Student: The target is a beta-ketoacyl synthase-like N-terminal domain-containing protein from Actinomycetes.

Target sequence: MPIELVTLARGRSESDDLTSAGRRTTSFYADPAAWLVVAAVEDALARAPEKVRGEPERIGALAVSDHGTRHTMSSVAATAGRGRVSPLRFAGASPGSLAGLLCIALGFRGPSLLVSMRPDRAHAVMELIASDWLATGQCRYVAVAEHTVTGDAHTVSGRILGRDGD

Starting minibinder: DKVDLDKETKEDLIELFQEQYDEFAEIADENNDKIARFLAKLIAQAIDYLKSWKNGDKDYIFHSFDSEEDYDIFR

Predicted complex (target, then binder):
């Protein structure tokens, strides 16, 4: 029997200038779109029941973005052939980092996955994935982030999903 | 930008990413360096993404951090 999903909280982030969404760290580089995802999920978590915030290790991370890490890819392409590109920037070009940064920054230890699709086409596949993770006990909650780009405007909608009746 | 992600640029990027992958993989193997191993895994995902980018139908590309050990590196 498929499980029913319940949305426990919603959040949102946006930027007209993607580079302003980035955060500086000393231990790794992440694409500013990944930081925009973190911001949306932080916003959702702030509105979630306290039990969710008390169990970050039981949250899975699911992101959808067609655009992905294109900012970082373009940055590497722009400097290829001359000047050295930081090795960390190559790693930060991994599109999985849009979901994986949630694990690093927010302490999620459930599964993490980026689906490289337009968000308006991804709702059914994301529900199937989130349902599978919850039904098989891989996590207790799923943070879902949908990253949409219109011109220079980047928007992420975030949701915290759980099982109905849990 | 004169370096667009057309076919030729993408092939050059894949080669450049492959070279960086090889460096981190060597460091990881020689020094048993968990950070280098993780960075190599991320670069491999970026290469996979680049290779799938040009094809028409690629709506289902899945990329993730794949193990709990990877997350412990950044604690």
């Amino acid at each position: 029997m498929p499980i029913e999903l319940v949305t426990l909280a919603r959040g949102r982030s946006e930027s007209d200038d993607l580079t302003s969404a980035g955060r500086r760290t000393t231990s790794f580089y992440a694409d500013p779109a990944a930081w925009l995802v973190v911001a949306a999920v932080e916003d959702a978590l702030a509105r979630a029941p306290e039990k969710v915030r008390g169990e970050p290790e039981r949250i899975g991370a699911l992101a959808v973005s067609d655009h992905g890490t294109r900012h970082t890819m373009s940055s590497v392409a722009a400097t290829a052939g001359r000047g050295r590109v930081s090795p960390l920037r190559f790693a930060g070009a991994s599109p999985g980092s849009l979901a994986g940064l949630l694990c690093i920054a927010l302490g999620f230890r459930g599964p993490s996955l980026l689906v490289s699709m337009r968000p308006d086409r991804a709702h059914a596949v994301m529900e199937l994935i989130a349902s599978d993770w919850l039904a098989t006990g891989q996590c207790r909650y799923v943070a879902v982030a949908e990253h949409t780009v219109t011109g220079d405007a980047h928007t992420v909608s975030g949701r915290i999903l759980g099982r109905d009746g849990d | 930008d004169k370096v667009d992600l057309d076919k030729e640029t993408k092939e050059d990027l894949i080669e450049l990413f492959q070279e960086q992958y090889d460096e981190f993989a060597e460091i990881a193997d020689e020094n048993n360096d968990k950070i280098a191993r993780f960075l190599a895994k991320l670069i491999a995902q970026a290469i996979d993404y680049l290779k799938s980018w040009k094809n028409g139908d690629k709506d289902y590309i899945f990329h993730s951090f794949d193990s709990e050990e990877d997350y412990d590196i950044f604690r």

Every structure and binding effect here is a model's prediction, not an experimental result.

What does F17->L + A46->Q do? In the binder's first two helices, F17 touches target M73, V76, F90 and A93, while A46 meets that same A93.

Tutor: This mutant ranks far worse than the start, with no reliable bound arrangement. Leucine may underfill a hydrophobic patch, or glutamine may crowd a space suited to alanine.

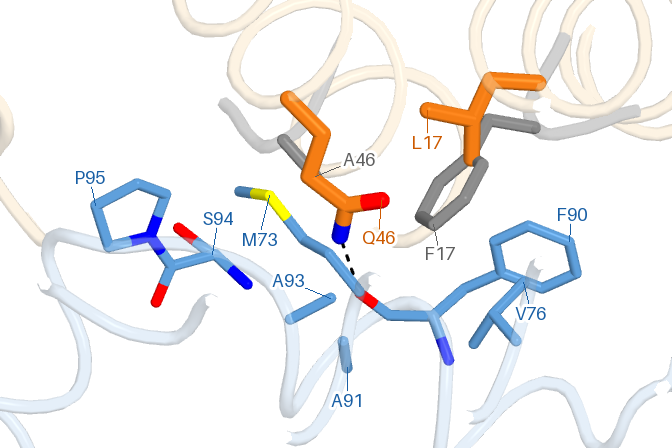
F17->L + A46->Q near target M73, F90 and A93, with old side chains gray, new ones orange and target residues blue. In every panel, a dashed line is a polar contact in that particular model; the discussion ignores those that don't recur across predictions.

Student: And F62->Y + S64->G? Binder strand residue F62 grazes target L113 and L114; loop residue S64 brushes target G96 and S112.

Tutor: The modelled interface improves, making this the incumbent. Y62 rests against target P95, L114 and S116, and Y62 and G64 form backbone hydrogen bonds with target L114 and S112, respectively. Together, the changes probably help the strands pair.

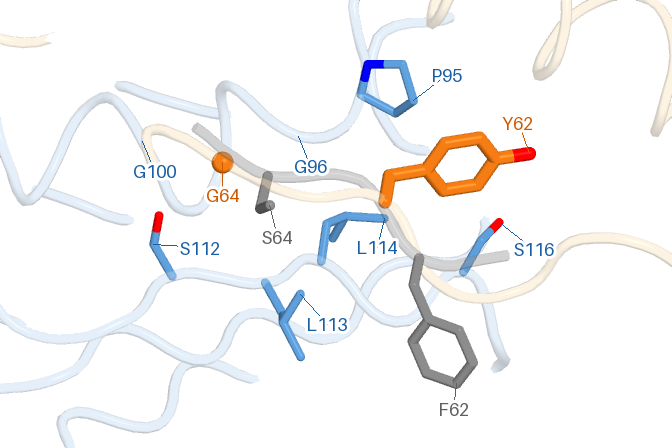
F62->Y + S64->G beside target P95, S112, L114 and S116.

Student: What about Y49->Q? This second-helix tyrosine touches target M73 and P95 and hydrogen-bonds to the target backbone at D66 and H67.

Tutor: It is predicted to strengthen binding and is kept. Q49 still meets P95 and now hydrogen-bonds to target T69, including its backbone. A flexible amide may suit that polar loop better than a ring.

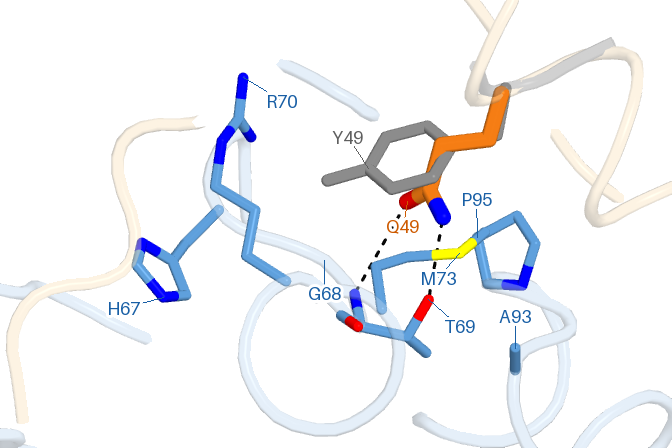
Y49->Q among target H67, T69, M73 and P95.

Student: How does E68->M fare? This third-helix glutamate only skims target R109.

Tutor: It ranks about level, so the incumbent stays. Methionine lies against target C103 and R109, but binder Y71 loses R109; gains and losses may cancel.

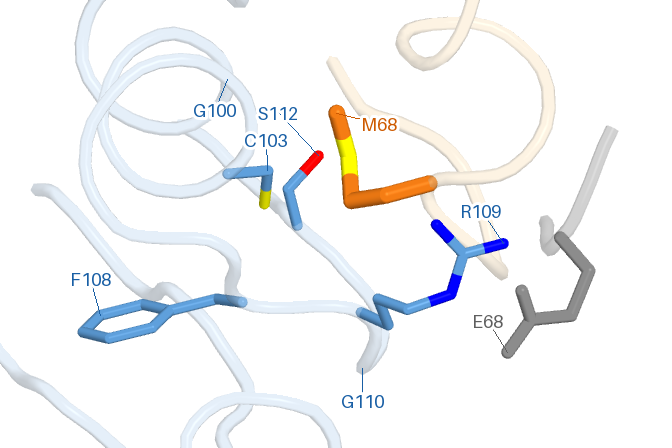
E68->M near target C103 and R109, with the old binder superimposed on the new pose.

Student: Take L42->P + A46->E + Y71->M. In the second helix, L42 touches target A91 and S94, and A46 meets target A93. Third-helix Y71 contacts target C103 and R109.

Tutor: That is expected to be a much weaker binder, and no convincing complex emerges. Proline could disrupt the helix and glutamate could bury a charge, but no change is isolated.

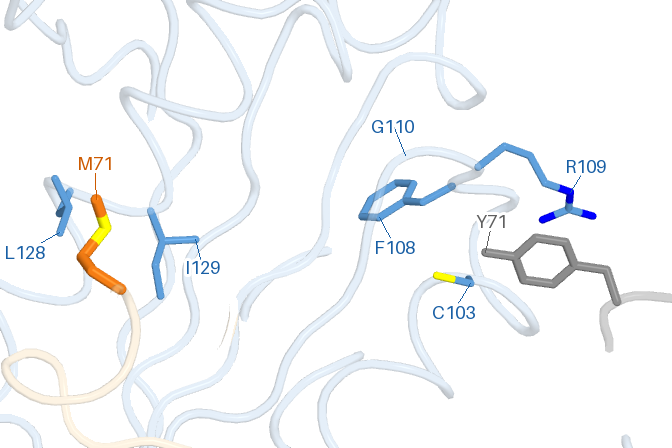
Y71->M near target C103 and R109, overlaid on the incumbent's pose.

Student: And F17->W + I43->F + Y62->F? F17 occupies the patch around target M73 and F90, second-helix I43 touches F90, and Y62 meets target P95, L114 and S116.

Tutor: The mutant comes out far behind in the prediction, its placement uncertain. Two enlarged side chains may overcrowd the F90 region; losing the tyrosine hydroxyl could also matter.

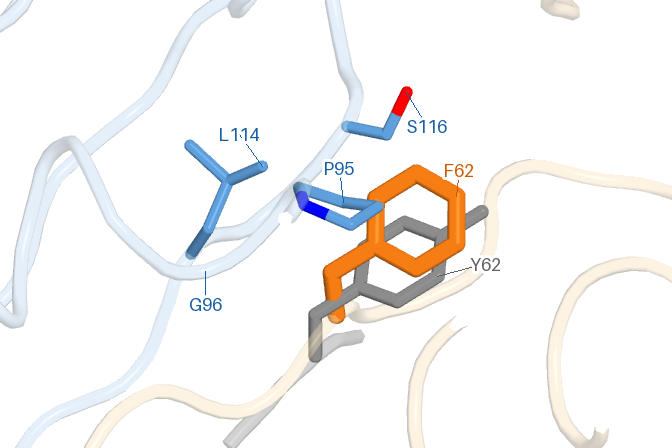
Y62->F beside target P95, L114 and S116.

Student: What happens with I61->Y? This strand residue rests on target L113.

Tutor: It is predicted to weaken binding greatly. There is no dependable pose to inspect, but tyrosine may be too bulky or polar where a branched aliphatic side chain fits.

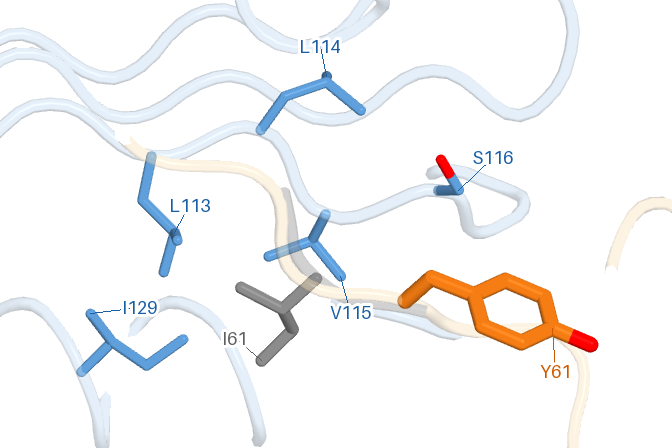
I61->Y near target L113, V115 and I129.

Student: Consider F17->V + F24->Y + Y62->W. F17 touches target M73, V76, F90 and A93, first-helix F24 meets target P87, and Y62 lies along target P95, L114 and S116.

Tutor: The modelled interface deteriorates sharply. Y24 keeps P87 and W62 keeps the strand pairing, but V17 reaches only target V85 and F90. Lost hydrophobic packing there is a plausible cause, though the other changes may contribute.

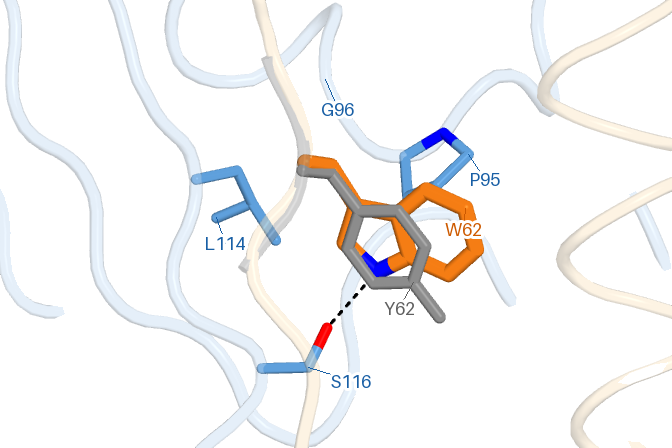
Y62->W beside target P95, L114 and S116.

Student: What about L16->V, where the first helix touches target F90?

Tutor: Predicted binding is essentially unchanged, and leucine stays. Valine still reaches F90, so a smaller hydrophobic side chain seems sufficient.

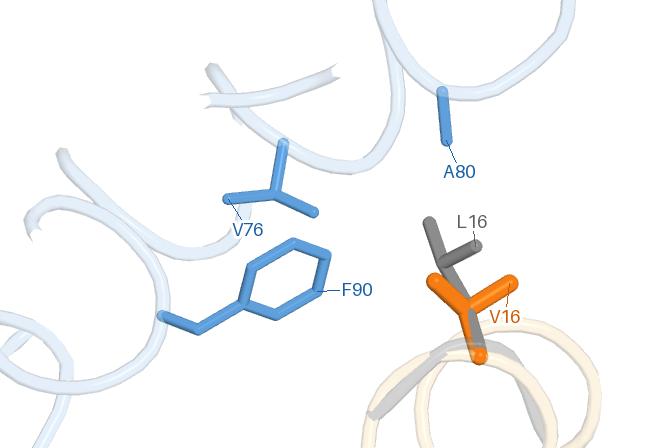
L16->V near target V76, A80 and F90.

Student: And L39->W? This second-helix leucine hardly reaches target A91.

Tutor: It comes out about even in the prediction and is not kept. Tryptophan settles against target L88 and A91; the contacts do not explain why that brings no gain.

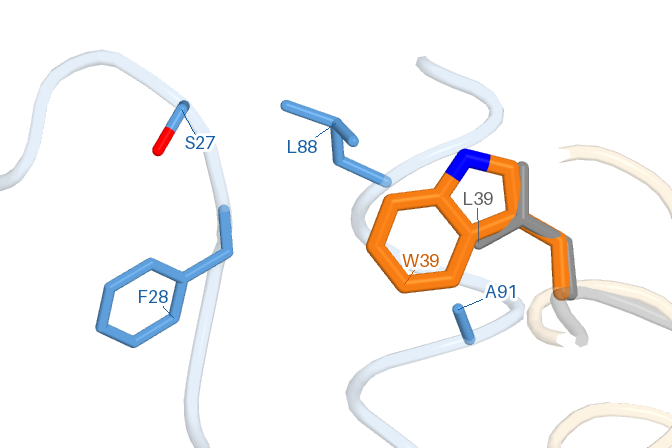
L39->W near target F28, L88 and A91.

Student: How does L13->K fare? In the first helix, L13 contacts target M73, V76 and A77.

Tutor: It ranks far worse, without a credible docked position. Lysine probably brings a charge into a nonpolar patch that cannot compensate for the water it must shed.

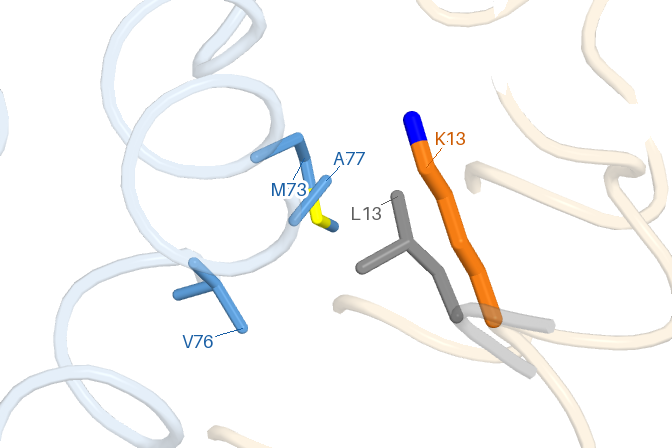
L13->K near target M73, V76 and A77, overlaid on the incumbent's pose.

Student: Take I43->T + H63->P + D70->L. I43 touches target F90, strand residue H63 meets target L113, and third-helix D70 has no lasting target contact.

Tutor: This mutant comes out ahead in the prediction and becomes the incumbent. L70 reaches target I104, while T43 and P63 make only glancing contacts. Binder L39 gains target L88 and A91, and binder S67 hydrogen-bonds to target R109's backbone. Replacing a charge with leucine beside I104 may help, and proline may stiffen the strand's end, but the credit cannot be divided.

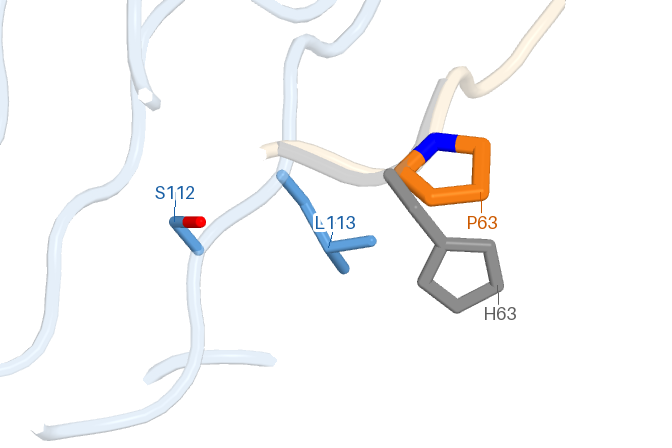
H63->P beside target S112 and L113.

Student: What about L42->A + W53->F + S67->E? In the second helix, L42 touches target F28, A91 and S94, and W53 covers target R70 and M73. Third-helix S67 has that bond to R109.

Tutor: The combination is expected to be a far weaker binder. Of those partners, A42 keeps only A91 and F53 only R70; E67 touches R109 without the hydrogen bond. These losses probably outweigh any attraction between glutamate and arginine.

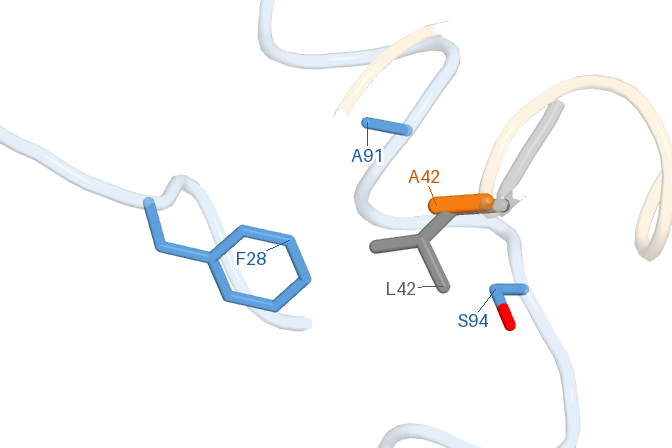
L42->A near target F28, A91 and S94.

Student: And E68->D? In the incumbent, E68 makes no persistent target contact.

Tutor: The ranking hardly moves, so glutamate remains. Aspartate finds no steady partner either, which may be why shortening the side chain matters little.

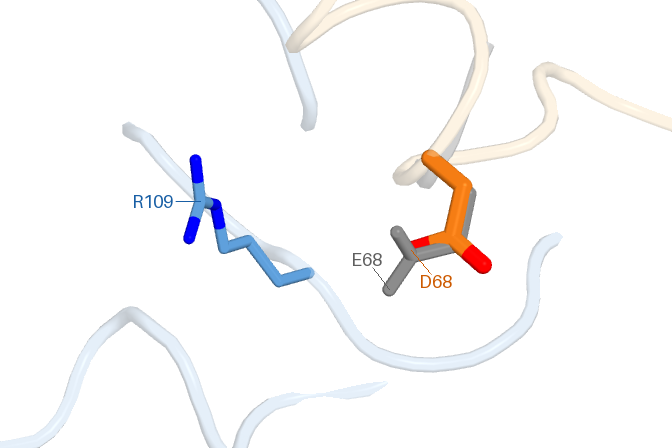
E68->D with target R109.

Student: What does Q20->A + S67->V + I73->V do? First-helix Q20 touches target P87 and F90, S67 bonds to target R109, and third-helix I73 lacks a regular target partner.

Tutor: The mutant ranks about the same, and the incumbent stands. A20 keeps F90 but loses P87, V67 touches R109 without the hydrogen bond, and V73 stays unengaged. That bond therefore seems dispensable, at least in this combination.

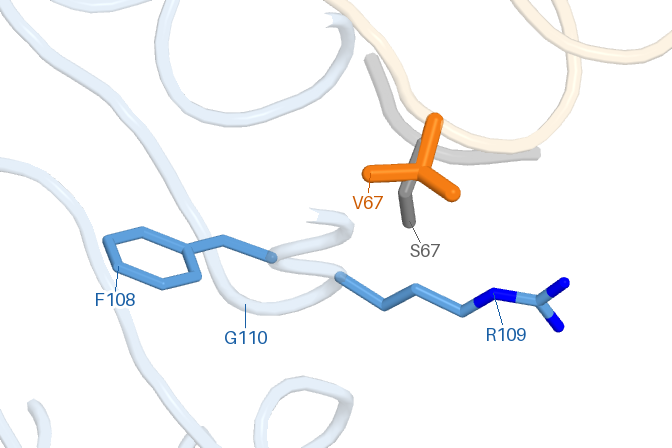
S67->V near target F108, R109 and G110.

Student: Which design ranks best overall?

Tutor: The one carrying I43->T + Y49->Q + F62->Y + H63->P + S64->G + D70->L, which is expected to be a much stronger binder than the start.

Its sequence: DKVDLDKETKEDLIELFQEQYDEFAEIADENNDKIARFLAKLTAQAIDQLKSWKNGDKDYIYPGFDSEELYDIFR

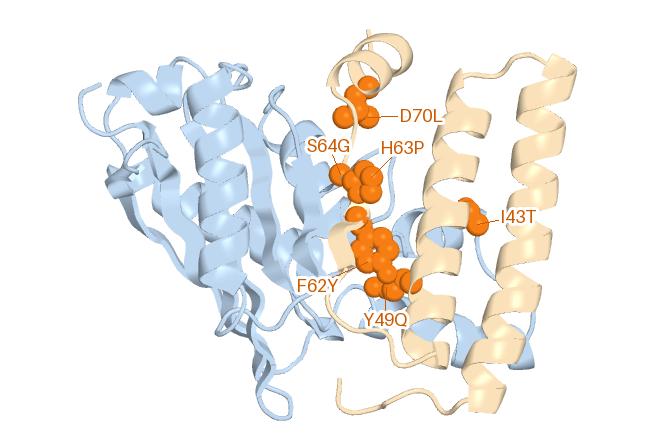
The final complex, with the target pale blue, the binder pale orange and side chains that differ from the start as orange spheres.

Student: What does this target want from a binder?

Tutor: The predictions favor hydrophobic cover for the target's helices alongside backbone pairing with its strand. Binder L13, F17, L42, A46 and W53 cover the surface around target M73, V76, F90, A91 and A93. That suggests leucines at 13 and 42, aromatics at 17 and 53, and something small at 46, although only position 13 is changed alone.

Binder Y60, Y62 and G64 pair with target S116, L114 and S112, and isoleucine is preferred over tyrosine at binder position 61. Binder Q49 offers an amide to target T69, while hydrophobic binder F65 and L70 cover target I104. Binder positions 16, 39 and 68 tolerate the changes tried.

The predictions argue against lysine at 13 or a bulky ring at 61. Less certainly, since these come in combinations, they disfavor resizing F17, shrinking L42 or W53, proline at 42, and long polar side chains at 46.